The target is the ribosomal subunit interface protein from Mycoplasmatota.

Target sequence, possibly a single domain: MTSHFETKLAKIMRFDMIDHDNIKAEVVKYEKEDCYTVRLNVSIIKGSVIRSEASAKDVLTAINEVIEKCLDQIRRVKTKHSVKKPNHN

Starting nanobody, numbered sequentially along the chain: EVQLVESGGGLVQPGGSLTLSCAASGSISSGQLMAWYRQAPGKKRELVAGIVSGGRTFYMDSVKGRFTISRDNAKNSVYLQMNSLRAEDTAVYYCAAFIFSSFKLYYWGQGTLVTVSS

Predicted starting complex, target first:
């Protein structure tokens, strides 16, 4: 596993809204399709679960893609949780 | 199965130093990200610092410049050097290991208590 995906994983871990007790990952090989599917579920404190999935022939490629998707989704949730911004006041 | 055992906690005065250790056992594959977390009474467990398989480190802003995480792969161990300790650093400190090949993304130790008090 490369330092690039670990660096992105570290970025995910630094978000203070993450419920670190409820992060789940799954790696599944589909023999007929000759691919790996990786799922990453990250729970948000007082929020929903961010569910990310990626498939690729190479497991490291699938892991990198799922982490990138998860990071993008977390950034979008953080924007919604920015309670200091005016919203319909 | 992975087991993590923290040690090195204790009572220390403000401005003091303490070194925490985490011994990992069981089937730990190479390439794992390791981290330290802490939980103060009445607060959520929070990330403190982490170290990736290649040795690159990262820190939360509250401890940057004061804490140093390191690893010794030969001993299957991770360390947290804590300097310039403050009362707000009082917490139970937990070691964690992140493993992509299981339903559990990471494993926790039982924790070691650090008390910073005059």
């Amino acid at each position: 596993m490369t330092s690039h995906f670990e660096t992105k994983l570290a970025k995910i871990m630094r978000f203070d809204m993450i419920d670190h007790d409820n992060i789940k990952a799954e790696v599944v090989k589909y023999e007929k399709e000759d691919c790996y599917t990786v799922r990453l579920n990250v729970s948000i404190i007082k929020g929903s679960v961010i569910r990310s999935e990626a498939s690729a022939k190479d497991v490291l490629t699938a892991i990198n893609e799922v982490i990138e998707k998860c990071l993008d989704q977390i950034r979008r949730v953080k924007t919604k949780h920015s309670v200091k911004k005016p919203n319909h006041n | 199965e992975v087991q993590l055992v923290e040690s090195g906690g204790g009572l220390v005065q403000p401005g003091g130093s303490l070194t925490l250790s985490c011994a990992a056992s069981g089937s730990i594959s190479s390439g794992q990200l390791m981290a330290w977390y802490r939980q103060a009474p009445g607060k959520k467990r929070e990330l403190v610092a982490g170290i990736v398989s290649g040795g690159r480190t990262f820190y939360m802003d509250s401890v940057k410049g004061r804490f140093t995480i390191s690893r010794d792969n030969a001993k299957n161990s991770v360390y947290l050097q804590m300097n310039s300790l403050r009362a707000e650093d009082t917490a139970v400190y937990y070691c964690a290991a992140f493993i992509f090949s299981s339903f559990k993304l990471y494993y926790w130790g039982q924790g070691t208590l650090v008390t910073v008090s005059s």

Every structure and binding outcome here is a computer prediction, not a measurement.

How does the starting design respond to A35L, V52H, F58E and F98W? The binder's Ala35 grazes target Met13, Phe98 rests against that methionine, Val52 meets target Glu6, and Phe58 covers target Ala10, Met13 and Arg14.

Result: Computed binding goes down sharply, and the starting design remains the incumbent, the best so far. The mutant cannot be placed reliably. Glutamate may cover the target helix poorly, or the larger side chains may crowd it.

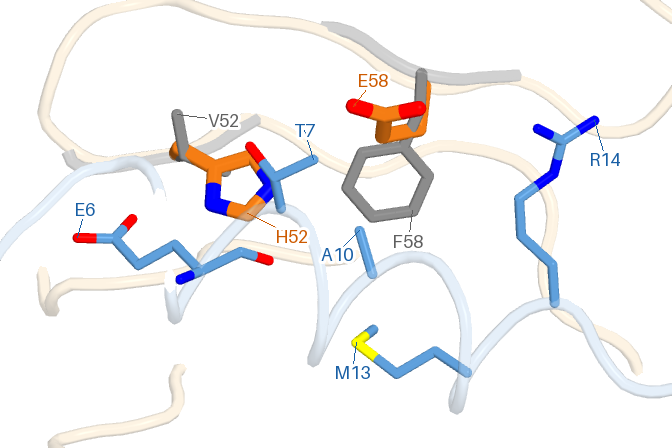
F58E and V52H overlaid on the incumbent's pose near target Glu6, Ala10, Met13 and Arg14, with old side chains gray, new ones orange and target residues blue. Dashes in these pictures mark polar contacts in a single prediction; the description keeps to bonds found in a majority of the models.

What follows from G31N, L33N, S102N and L105F? In CDR1, Gly31 skims target Glu6 and Leu33 lies against target Leu9 and Met13. In CDR3, Ser102 has no steady partner, while Leu105 contacts target Ile23 and Ala25.

Result: The modelled interface deteriorates severely, leaving no trustworthy pose. One plausible cost is putting polar asparagine at binder position 33, beside two hydrophobic target residues.

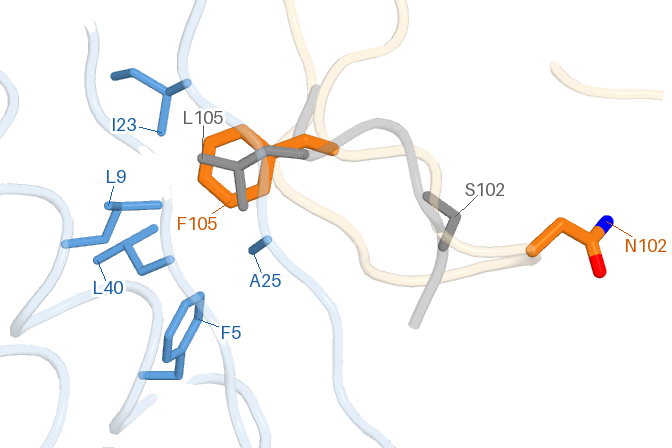
L105F and S102N, shown with target Phe5, Leu9, Ile23, Ala25 and Leu40.

What do L33M, A35Y, F103Y and Y106I do together? Binder Leu33 contacts target Leu9 and Met13, and Ala35 just reaches the latter. Along a target strand, the binder's Phe103 brushes Ala25 and Glu26, and its Tyr106 leans on Ile23.

Result: This combination is predicted to weaken binding and is dropped. Its contacts are uncertain, although tyrosine may need more room than binder position 35 offers.

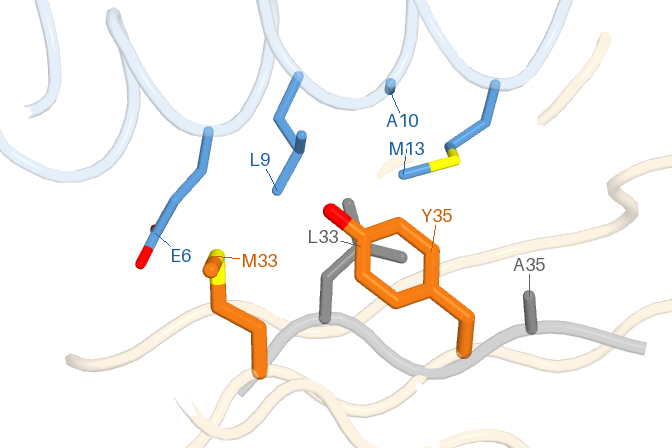
L33M and A35Y beside target Glu6, Leu9, Ala10 and Met13.

How does a mutant with V52Y and F100P fare? Val52 in CDR2 touches target Glu6, and Phe100 in CDR3 sits among Phe5, Ile63 and Ile67 of the target's helices.

Result: The pair is predicted to be strongly deleterious, and no dependable arrangement emerges. Proline probably cannot cover this hydrophobic patch as a phenyl ring does, though the new tyrosine could share the blame.

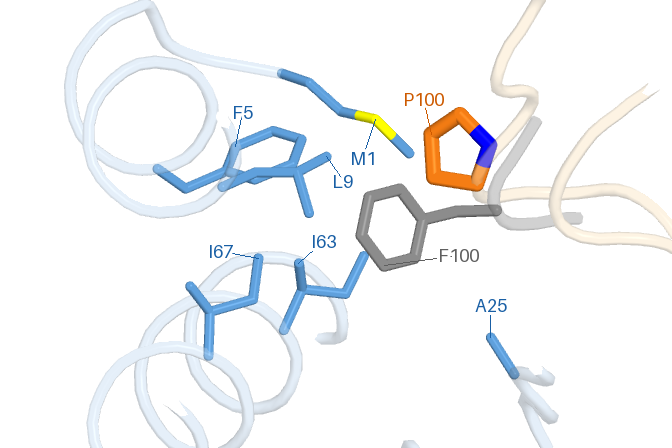
F100P superimposed on the incumbent's pose, with target Phe5, Leu9, Ile63 and Ile67.

What is the effect of L33W, S53K, S102D and L105M? Ser53 in CDR2 hydrogen-bonds to target Glu6 through both backbone and side chain. Binder Leu33 meets target Leu9 and Met13, binder Leu105 meets target Ile23 and Ala25, and binder Ser102 lacks a lasting contact.

Result: Computed binding falls steeply, with the mutant's position unresolved. Lysine might seem to complement glutamate, but its long side chain probably cannot reproduce serine's close hydrogen bond. Tryptophan may also crowd the helix.

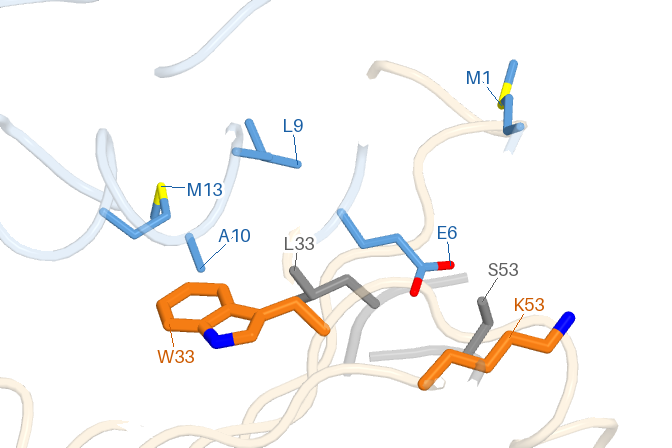
L33W and S53K near target Glu6, Leu9, Ala10 and Met13.

Where do S53Y, R56I, F98V and L105E lead? Binder Ser53 bonds to target Glu6, and nearby Arg56 in CDR2 grazes target Thr7. In CDR3, Phe98 contacts target Met13, and Leu105 contacts target Ile23 and Ala25.

Result: They are predicted to weaken binding greatly, and the new contacts cannot be read. Possible causes include losing the serine's hydrogen bond and pressing a charge against nonpolar strand residues.

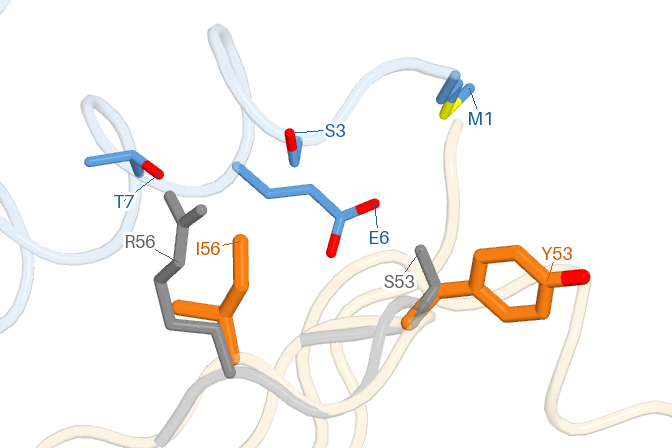
S53Y and R56I laid over the incumbent's pose beside target Ser3, Glu6 and Thr7.

What happens with V52A, S102D, F103N and Y106R? Binder Val52 touches target Glu6. In CDR3, Ser102 has no regular partner, Phe103 skims target Ala25 and Glu26, and Tyr106 rests on target Ile23.

Result: The set is predicted to be about neutral, so the incumbent stays. The binder's Ala52 and Asn103 keep their predecessors' contacts, and its Asp102 brushes target Val27. Binder Arg106 hydrogen-bonds to the backbone of target His20, while binder Phe100 gains target Val38. The aromatic rings at 103 and 106 thus appear dispensable.

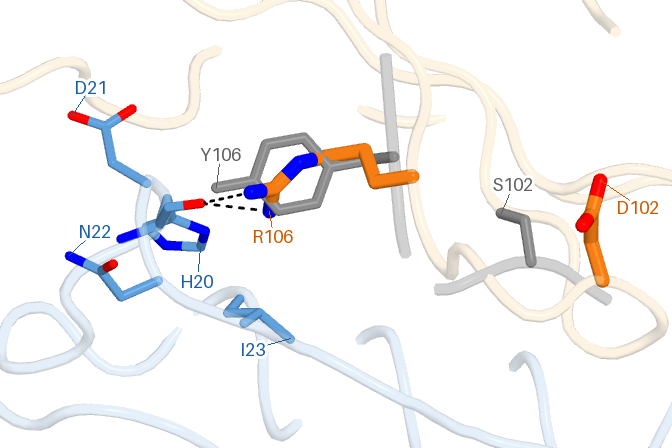
Y106R and S102D, shown with target His20, Asp21, Asn22 and Ile23.

How do V52T, R56I, S102N and Y106L compare with the incumbent? In CDR2, Val52 contacts target Glu6 and Arg56 just reaches target Thr7. In CDR3, Ser102 makes no consistent contact and Tyr106 lies against target Ile23.

Result: The modelled interface improves greatly, and all four replacements pass into the new incumbent. Binder Thr52 still meets target Glu6, while Ile56 in the same loop has no steady partner. In CDR3, Asn102 grazes target Ala25 and Leu106 settles against target His20. Elsewhere, binder Leu33 gains target Glu6, and binder Phe100 adds target Ala25 and Val38. Threonine offers a hydroxyl near the glutamate at about valine's size, and leucine may let CDR3 seat more closely, but no single replacement can be credited.

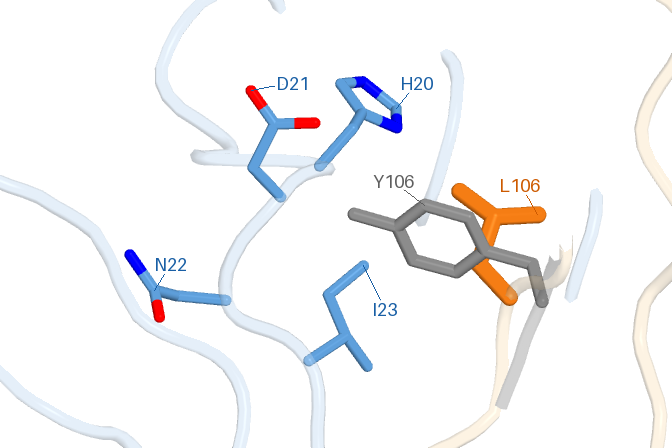
Y106L beside target His20, Asp21, Asn22 and Ile23.

What comes of adding G31N, F58R, K104F and L105W? Binder Gly31 now has no stable contact, and binder Phe58 covers target Ala10 and Arg14. In CDR3, Lys104 brushes target Ala25, and Leu105 contacts target Ile23 and Ala25.

Result: Computed binding goes far down, and no convincing pose remains. The new arginine may be repelled by target Arg14, and two added aromatic side chains may fit poorly along the strand.

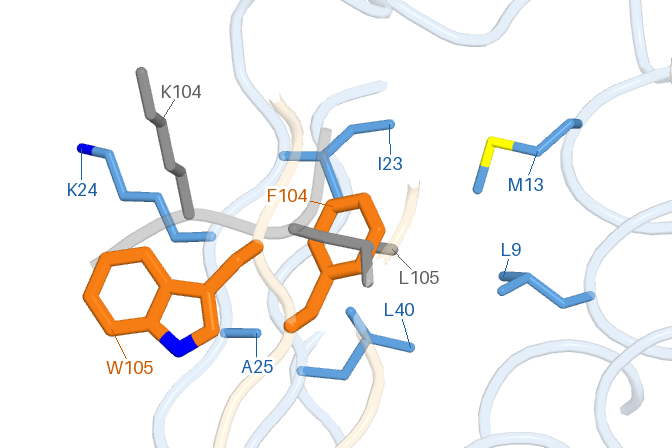
K104F and L105W overlaid on the incumbent's pose near target Ile23, Lys24, Ala25 and Leu40.

How does the incumbent respond to T52R and F100D? Its Thr52 meets target Glu6, and its Phe100 nestles among target Phe5, Ala25, Val38, Ile63 and Ile67.

Result: The modelled interface deteriorates badly, and the mutant's placement is uncertain. Burying aspartate in a hydrophobic pocket is a likely penalty, consistent with the earlier proline mutant, although both mutants also put a large residue at position 52.

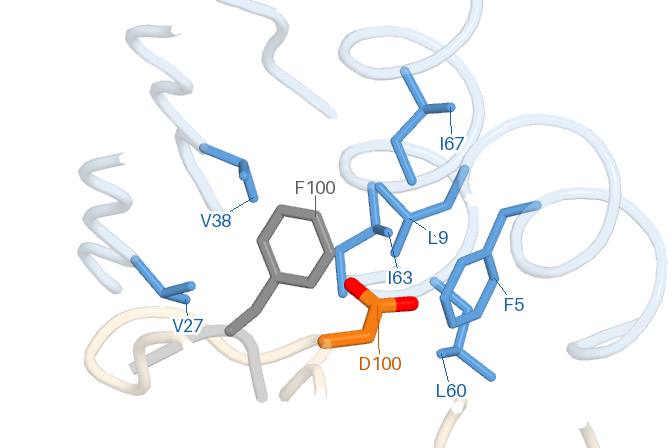
F100D superimposed on the incumbent's pose among target Phe5, Val38, Ile63 and Ile67.

What do L33D, T52N, S101H and L105I bring? Binder Leu33 and Thr52 both touch target Glu6. In CDR3, Ser101 skims target Ala25, Glu26 and Val27, while Leu105 lies on target Ile23 and Ala25.

Result: This mutant is predicted to be highly deleterious and yields no reliable contacts. Aspartate near target Glu6 suggests charge repulsion. Whether the subtler leucine-to-isoleucine replacement matters cannot be separated out.

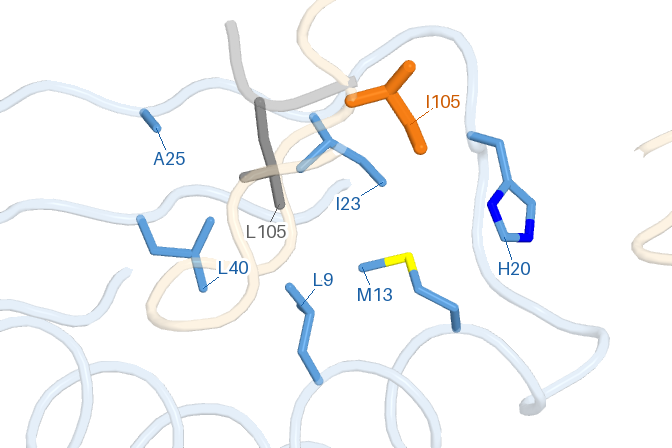
L105I laid over the incumbent's pose, with target Met13, Ile23, Ala25 and Leu40.

What is the outcome of F103G and K104P in CDR3? Binder Phe103 shares a backbone-to-backbone hydrogen bond with target Ala25, which binder Lys104 touches lightly.

Result: Computed binding goes up, and this mutant becomes the incumbent. Binder Gly103 keeps the backbone bond, which needs no side chain, and binder Pro104 brushes target Ile23 and Lys24. In the same loop, Asn102 gains a hydrogen bond to the backbone of target Val27, and Leu106 gains target Ile23. Flexible glycine beside rigid proline may help the loop follow the target strand, though neither replacement is tested alone.

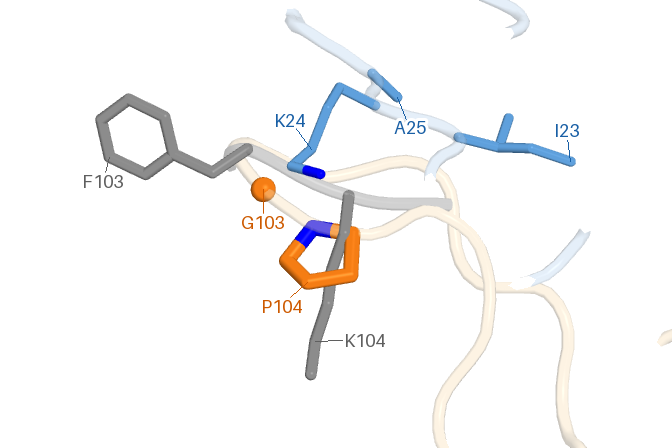
F103G and K104P alongside target Ile23, Lys24 and Ala25.

How do T52S, S53N, F58P and G103A affect this incumbent? In CDR2, Thr52 touches target Glu6, Ser53 hydrogen-bonds to it, and Phe58 covers target Ala10 and Arg14. Binder Gly103 pairs with the backbone of target Ala25.

Result: The replacements are predicted to weaken binding severely, with no well-defined complex. Proline removes an aromatic contact and may distort the binder's backbone, while asparagine may upset the bonding to target Glu6.

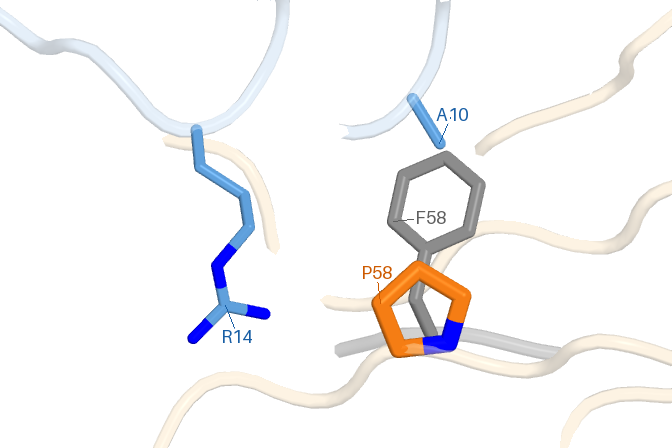
F58P next to target Ala10 and Arg14.

What follows from S53K, F98M, F100W and L106G? Binder Ser53 bonds to target Glu6. In CDR3, Phe98 contacts target Leu9 and Met13, Phe100 occupies the pocket around target Val38 and Ile63, and Leu106 meets target Ile23.

Result: Computed binding drops a long way, and the pose becomes unreliable. Tryptophan may overfill the pocket, glycine gives up a nonpolar contact, and lysine again removes the serine hydroxyl.

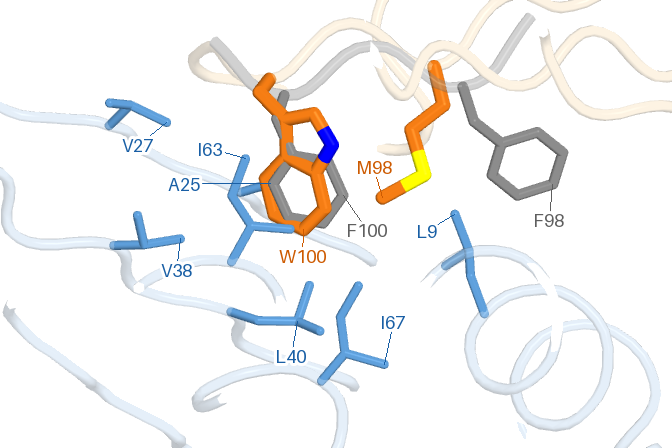
F100W and F98M among target Leu9, Ala25, Val38, Ile63 and Ile67.

How does a mutant carrying T52I, I56G, P104N and L106F fare? In CDR2, Thr52 contacts target Glu6 and Ile56 grazes target Thr7. In CDR3, Pro104 skims target Ile23 and Lys24, and Leu106 rests on that same isoleucine.

Result: The modelled interface deteriorates greatly, and no dependable contacts explain why. Adding glycine and removing proline could loosen both loops.

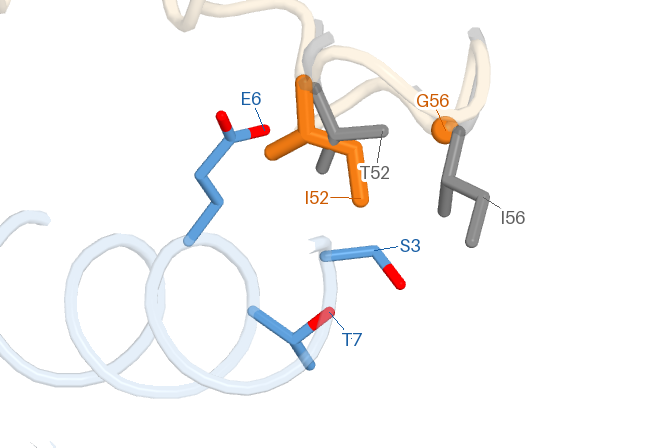
T52I and I56G near target Ser3, Glu6 and Thr7.

What happens with L33K and S53H? Binder Leu33 lies against target Glu6 and Leu9, and binder Ser53 hydrogen-bonds to that glutamate.

Result: The pair is predicted to be strongly deleterious, and the mutant cannot be positioned with confidence. Any attraction between lysine and target Glu6 apparently fails to repay the loss of leucine's packing and serine's compact hydrogen bonding.

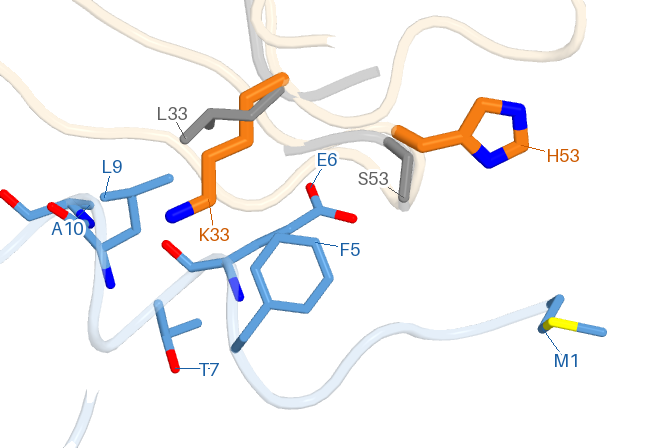
L33K and S53H overlaid on the incumbent's pose near target Phe5, Glu6, Leu9 and Ala10.

The best design overall carries V52T, R56I, S102N, F103G, K104P and Y106L. Its computed binding is far above that of the start, and its interface is predicted with moderate confidence.

Final sequence: EVQLVESGGGLVQPGGSLTLSCAASGSISSGQLMAWYRQAPGKKRELVAGITSGGITFYMDSVKGRFTISRDNAKNSVYLQMNSLRAEDTAVYYCAAFIFSNGPLLYWGQGTLVTVSS

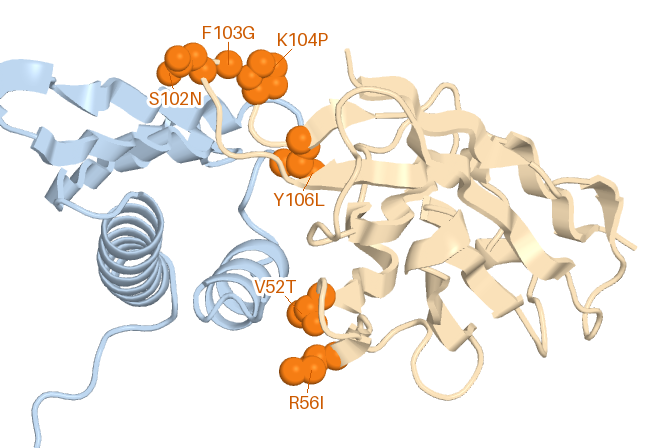
The whole final complex, with the target pale blue, the binder pale orange and side chains that differ from the start as orange spheres.

The predictions favor a binder that covers the target helix from Phe5 to Arg14 and runs CDR3 along the neighboring strand. On the helix side, they favor binder Phe100 in the hydrophobic pocket, binder Leu33 and Phe98 around target Leu9, and binder Phe58 over target Ala10 and Arg14. Target Glu6 is best served by small hydroxyl-bearing residues, the binder's Thr52 and Ser53.

Along the strand, the favored CDR3 has Asn102, Gly103, Pro104, Leu105 and Leu106. This stretch hydrogen-bonds to the backbone of target Ile23, Ala25 and Val27 and sets both leucines against target Ile23. The unchanged framework contributes too: its Tyr37 bonds to target His20, its Lys44 and Arg45 form salt bridges with target Asp19 and Asp21 respectively, and its Leu47 and Met60 contact target Arg14.

The predictions disfavor charges at the binder's hydrophobic contacts 33, 58, 100 and 105, bulky residues at 35, 52 or 53, and proline at 58 or 100. Because every mutant combines replacements, these preferences are inferred from groups of changes and remain uncertain for any one position.